# Binder substitutions against a DUF3037 domain-containing protein

The target was a DUF3037 domain-containing protein from Bacteroidales.

Target sequence: MQESHLYEYAVLRYLPRVERDEFINVGLIMMSKRRRWIRAAVNVDAKRMSVFDNELSHGEILRQLDGVIAVAEGKPSAGPMAANPVEERFRWLTAVRSACIQTSRPHPGKTDNLDATFDRLFEELVL

Starting minibinder: NDDDAKRDTKEELDKQIAQTKKWIKQYKDWKENGTGPVDPDIFDFLIDLLKGFVKYYKRLKKLL

Predicted complex (target, then binder):
Amino acid sequence: MQESHLYEYAVLRYLPRVERDEFINVGLIMMSKRRRWIRAAVNVDAKRMSVFDNELSHGEILRQLDGVIAVAEGKPSAGPMAANPVEERFRWLTAVRSACIQTSRPHPGKTDNLDATFDRLFEELVL
Amino acid sequence: NDDDAKRDTKEELDKQIAQTKKWIKQYKDWKENGTGPVDPDIFDFLIDLLKGFVKYYKRLKKLL
């Protein structure tokens, strides 16, 4: 019975100025290899962003985060790389080092409900 | 044996590096020509991601 699922999650970070090493949480990626499950979501609050000296425009930030979502969800709009298994896509996304979009290190966990856990983590860490 | 296992692992990493480099060229060609399935708004992000993965695979290979 597979009611307890191993997962990993990483928090998406936006760095307004990379050299200052300051960031805000703007999303979440979570993956369970055995369930072939991956989910990603973002929340970019323009008011919160406006207090920083930003290298990227709001639109540029959203476009880069759209790329994260497209790879995570396996969308054809991300090309042949998006056809790879969920663990490969998660590894790629958590290794990404674009100038202003980064992630936390992956954090492991166990749950009996992946979607509920994702929603809770998103509320606690991103919202 | 251990030497055979390490050689097989290095060969697999070489295959992954080659495939990823092939994708980088393909994505760059699509971006330059305005063709292919990839959303134009995310080309740069995807190409940078693939370059990062090449570095990741090369790093793993050095640990063998």

All structures and binding outcomes here are predictions, with no experimental measurements behind them.

## The hydrophobic face and its margins

In the first candidate, Phe45Trp with Leu50Tyr, the predicted interaction was greatly weakened relative to the starting design. Binder Phe45 had rested on target Gly67 and Val68, and binder Leu50 on target Met81. The candidate could not be placed reliably, perhaps because one or both larger rings did not fit.

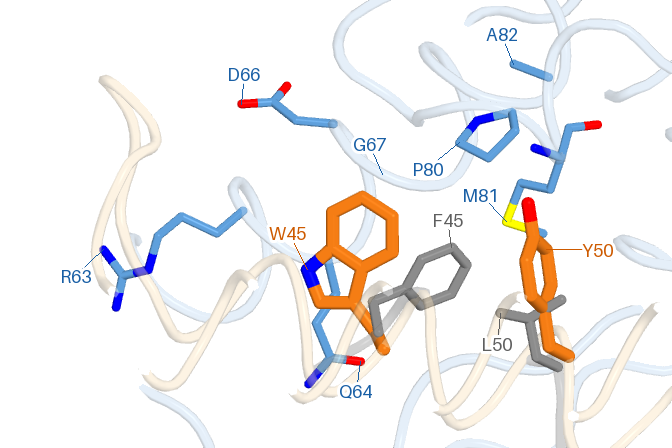
Phe45Trp and Leu50Tyr overlaid on the earlier pose near target Gly67 and Met81, with old side chains gray, new ones orange and target residues blue. Throughout, dashed lines are the polar contacts of just the one model drawn; the text counts only contacts that most of the models share.

The computed outcome for Asp8Tyr with Gln16Lys was a gain over the starting design. Neither original residue had held a steady contact, nor did Tyr8, but Lys16 formed a salt bridge with target Glu88. Binder Arg7 also paired with target Glu87, while approaching the like-charged target Arg91. The new charge pairs may have helped, although neither substitution was tested alone. Both were carried forward in the working design.

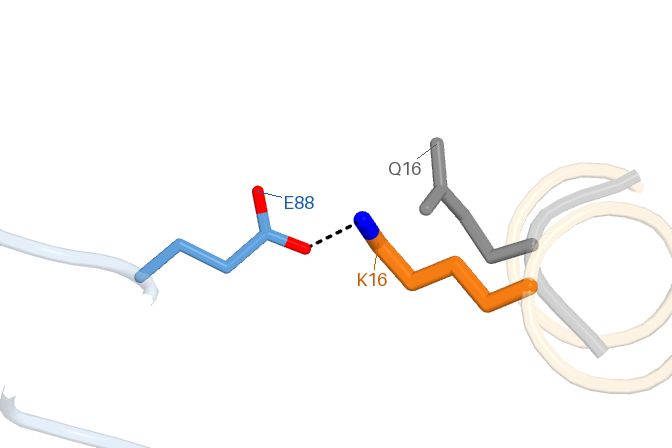
Gln16Lys beside target Glu88.

Trp23Ile with Trp30Arg was predicted to be far worse than the working design. Binder Trp23 had covered target Pro80, Met81 and Trp92, and binder Trp30 had lain against the same proline. No dependable binding mode emerged, suggesting that this nonpolar patch needed at least one of the broad rings.

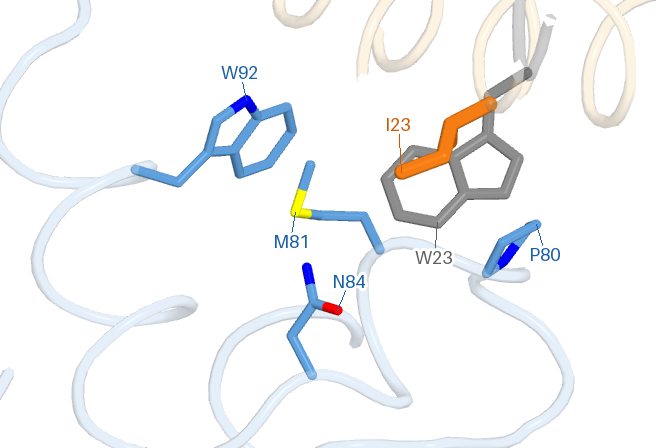
Trp23Ile with target Pro80, Met81 and Trp92.

As a result of Val38Asn with Phe45Tyr, much of the expected affinity was lost. Asn38 touched target Ser77, which the valine had only grazed. Tyr45 kept target Gln64 and Val68 but exchanged Gly67 for Ile101. The binder shifted and, despite some new contacts, lost its salt bridges to target Glu87 and Glu88 and its backbone hydrogen bond to Ser77. The added hydroxyl may have been hard to accommodate in the original orientation.

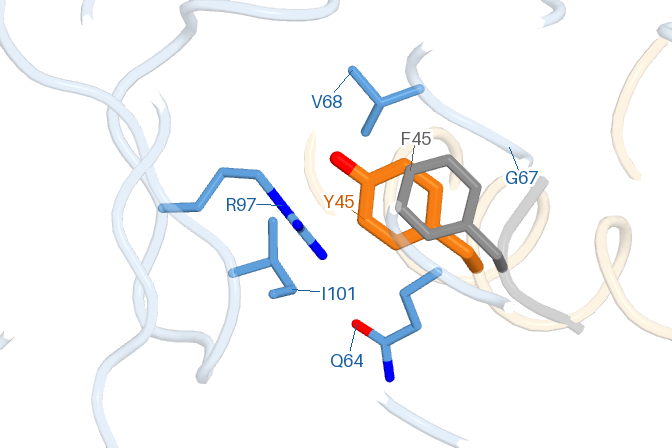
Phe45Tyr with target Gln64, Gly67, Val68 and Ile101.

The candidate carrying Gln26Lys and Tyr27Met had far lower modelled affinity than the working design. Binder Gln26 had only brushed target Pro80, whereas binder Tyr27 had lain along target Ala78 to Met81, hydrogen bonding to the backbone at both ends. Methionine cannot reproduce that combination of ring and hydroxyl, a plausible reason why no reliable complex was obtained.

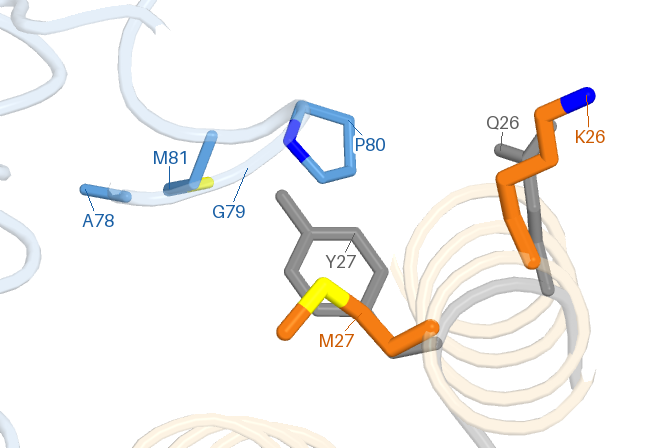
Tyr27Met and Gln26Lys near target Ala78, Gly79, Pro80 and Met81.

## The binder loop and neighbouring helices

Asp39Leu was evaluated next and severely hurt predicted binding. Binder Asp39 had made a backbone-to-backbone hydrogen bond with target Ser77, and the candidate's placement was uncertain. Leucine has the same backbone groups, so that contact alone did not explain the loss. The aspartate may have helped shape the loop.

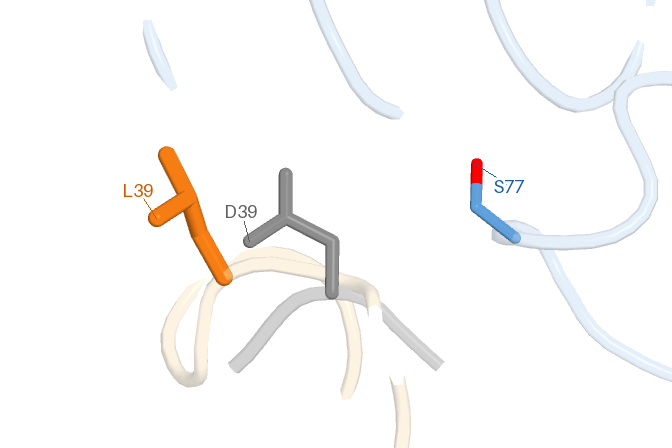
Asp39Leu beside target Ser77.

In the Asp41Asn candidate, the computed interaction was roughly preserved. Both side chains leaned on target Arg63, suggesting that this contact did not depend on a negative charge. The working design kept Asp41.

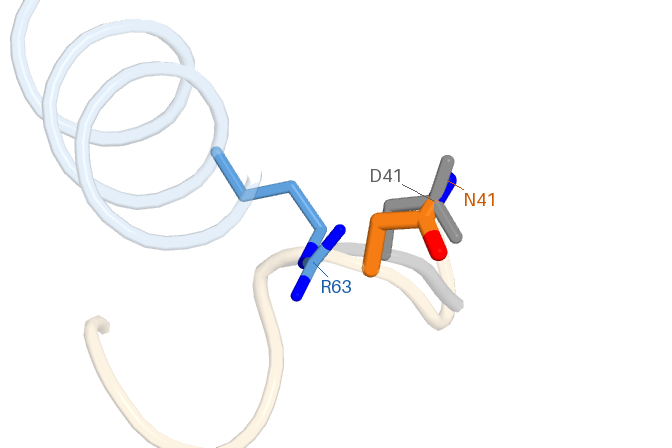
Asp41Asn beside target Arg63.

Against the working design, the predicted outcome for Tyr27Ala with Phe53Asn was a large loss. Alanine removed the ring and hydroxyl that had engaged target Ala78 to Met81. Asparagine put a polar amide where binder Phe53 had met target Met81, Trp92 and Val96. Either change could explain the absence of a credible bound arrangement.

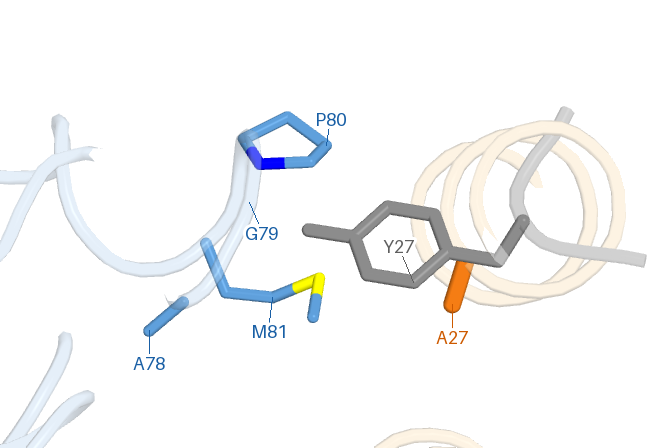
Tyr27Ala with target Ala78, Gly79, Pro80 and Met81.

Phe45Glu with Leu49Met was computed to be much worse. Binder Phe45 had covered target Gln64, Gly67 and Val68, while binder Leu49 had touched target Met81 and Val96. The candidate had no well-defined position. A charge on a largely nonpolar surface seemed the likelier cause, but the milder methionine substitution could not be excluded.

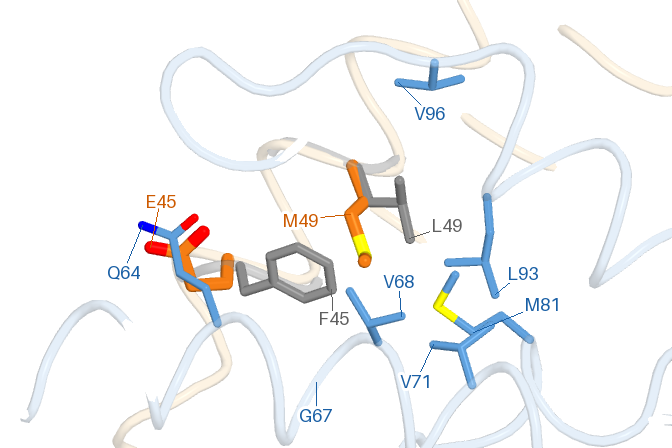
Phe45Glu and Leu49Met overlaid on the earlier pose near target Gly67, Val68, Met81 and Val96.

## The surface around target Arg91 and Trp92

With Asp4Trp and Arg7Asp, predicted affinity was gained. Binder Asp4 had lacked a steady partner, whereas Trp4 lay against target Arg91 and Pro106. The charge reversal at binder position 7 traded a salt bridge with target Glu87 for one with Arg91, leaving Glu87 as the nearby like charge. Binder Tyr8 also gained a hydrogen bond to target Arg91. Surrounding that arginine with complementary groups probably helped, and both substitutions entered the working design.

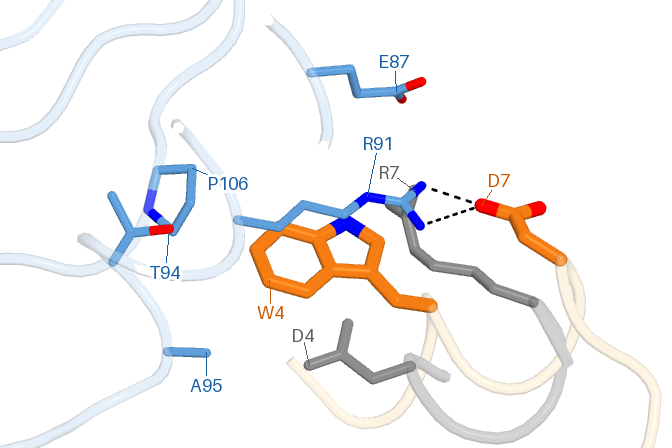
Arg7Asp and Asp4Trp with target Glu87, Arg91 and Pro106.

The Trp23Leu and Phe53Asp candidate had lower expected affinity than the working design. Leu23 kept target Pro80 but no longer reached Met81 or Trp92. Asp53 formed a salt bridge with target Arg91 and a hydrogen bond with Trp92, but gave up Met81 and Val96, and binder Asp7 lost its own bridge. The new polar contacts apparently did not repay the lost nonpolar coverage.

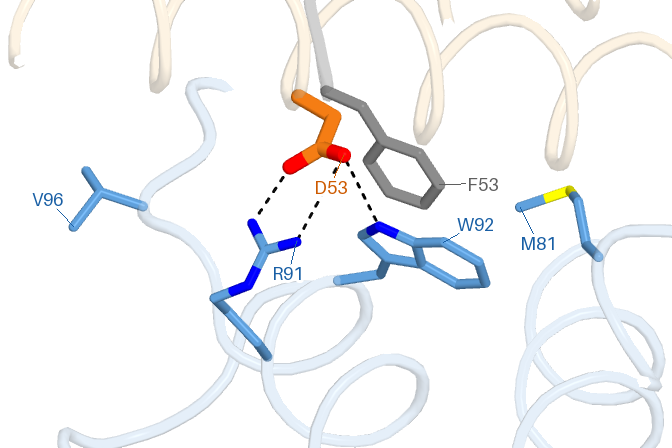
Phe53Asp with target Met81, Arg91, Trp92 and Val96.

On evaluation, Lys16His with Phe45His greatly impaired modelled binding. Binder Lys16 had paired with target Glu88, and binder Phe45 had covered the target helix around Gly67. Histidine is mostly uncharged yet more polar than phenylalanine, so it may have served neither role. No trustworthy complex was available to separate the effects.

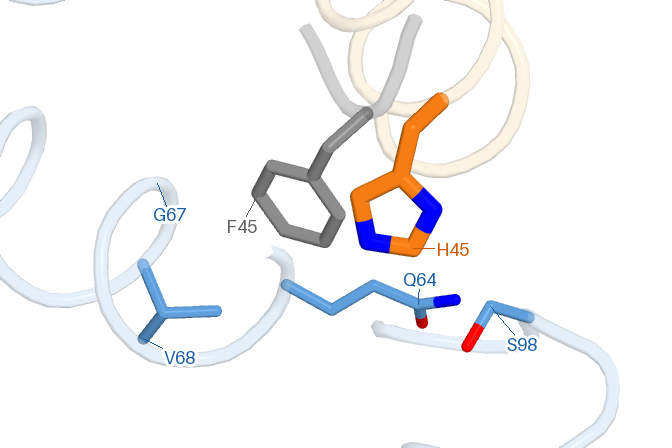
Phe45His with target Gln64, Gly67 and Val68.

In the Phe53Ile candidate, the predicted interaction was greatly strengthened. Binder Phe53 had touched target Met81, Trp92 and Val96, whereas Ile53 touched only the tryptophan. Binder Leu49 gained target Val71, but binder Lys16 lost its salt bridge and binder Leu46 lost target Met81. These contacts did not readily explain the gain, although a smaller side chain that remained nonpolar may have let the helix seat better. Ile53 joined the working design.

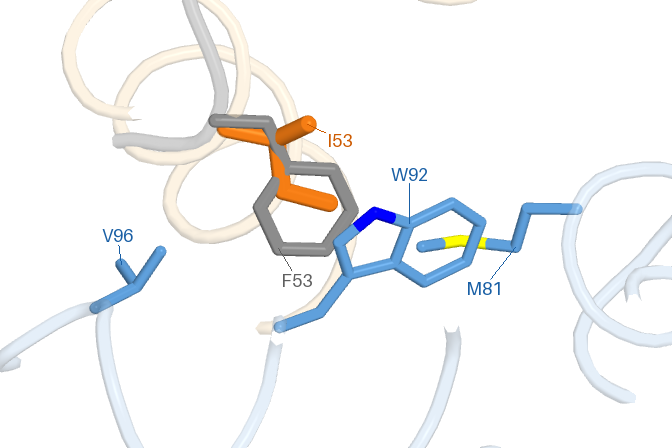
Phe53Ile with target Met81, Trp92 and Val96.

## Target Ser77 to Met81 and the edge at Val96

The computed outcome for Tyr27Lys with Leu46Phe was a large loss relative to the working design. Both original residues had touched target Ala78, and the tyrosine had also hydrogen bonded to the target backbone. The candidate could not be positioned with confidence. A flexible, charged lysine was probably a poor replacement for the ring, and phenylalanine may have crowded the site.

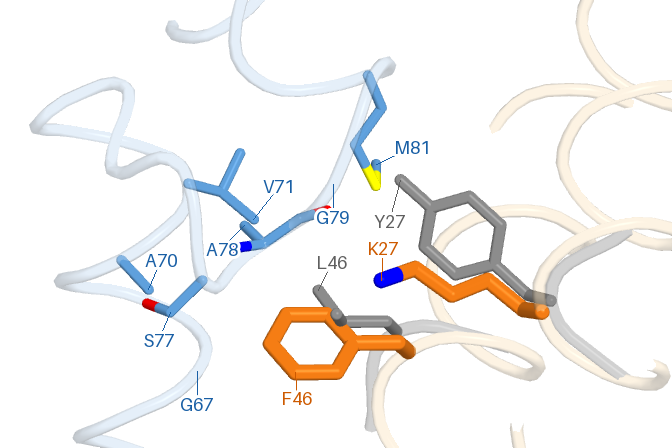
Tyr27Lys and Leu46Phe overlaid on the earlier pose near target Val71, Ala78 and Met81.

Trp4Glu with Tyr27Trp was predicted to be far worse. Glu4 formed a salt bridge with target Arg91 but lost Pro106, while binder Asp7 and Tyr8 lost their bonds to that arginine. Trp27 touched only target Ala78, without the tyrosine's backbone hydrogen bonds. Additional salt bridges to target Glu88 and Arg63 evidently did not compensate.

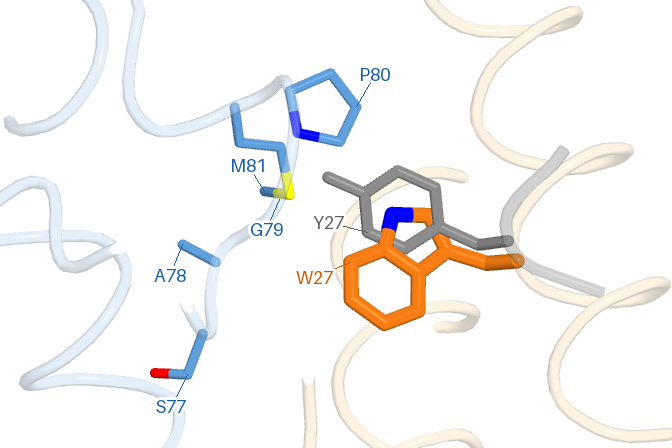
Tyr27Trp with target Ala78, Gly79, Pro80 and Met81.

As a result of Val38Arg with Gly52Glu, expected affinity was lost. Binder Val38 had skimmed target Ser77 to Gly79, whereas Arg38 found no steady partner. Glu52 pressed against target Val96, which the glycine had scarcely reached. Binder Pro37 gained contact with target Ser77, but binder Asp39 lost its backbone hydrogen bond there. A disturbed loop or a charge beside the nonpolar valine could have been responsible.

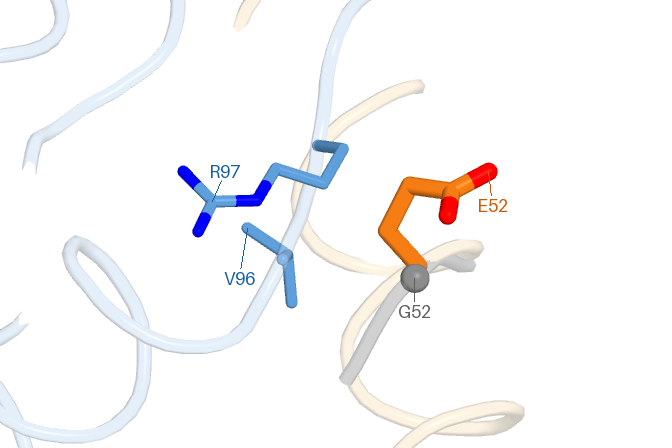
Gly52Glu near target Val96 and Arg97.

## The whole interface

The best design carried Asp4Trp, Arg7Asp, Asp8Tyr, Gln16Lys and Phe53Ile, and was predicted to bind far better than the start, with a confidently modelled interface.

Best design: NDDWAKDYTKEELDKKIAQTKKWIKQYKDWKENGTGPVDPDIFDFLIDLLKGIVKYYKRLKKLL

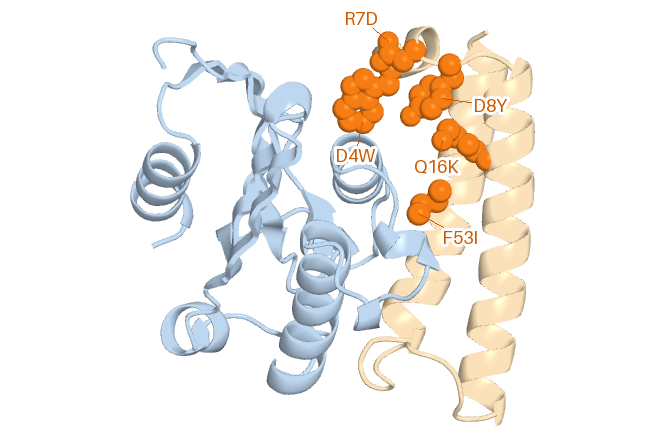
The final complex, with the target pale blue, the binder pale orange and side chains that differ from the start as orange spheres.

The predictions favored aromatic cover around target Pro80 and Met81, supplied by binder Trp23, Tyr27 and Trp30, with the tyrosine also bonding to the target backbone. Alongside it they favored a nonpolar helix face: binder Phe45 on target Gly67 and Val68, binder Leu46, Leu49 and Leu50 nearby, and isoleucine in preference to phenylalanine at position 53 against target Trp92. Target Arg91 was best served by a broad ring, an acid and a hydrogen-bonding partner, from binder Trp4, Asp7 and Tyr8.

Binder position 41 tolerated a neutral amide, but the predictions argued against leucine in place of Asp39. They also disfavored every candidate that replaced binder Trp23, Tyr27 or Phe45 or made position 53 polar, although those substitutions always came paired with another. Overall, they favored keeping close nonpolar packing and hydrogen bonds to the target backbone over trading either for new salt bridges.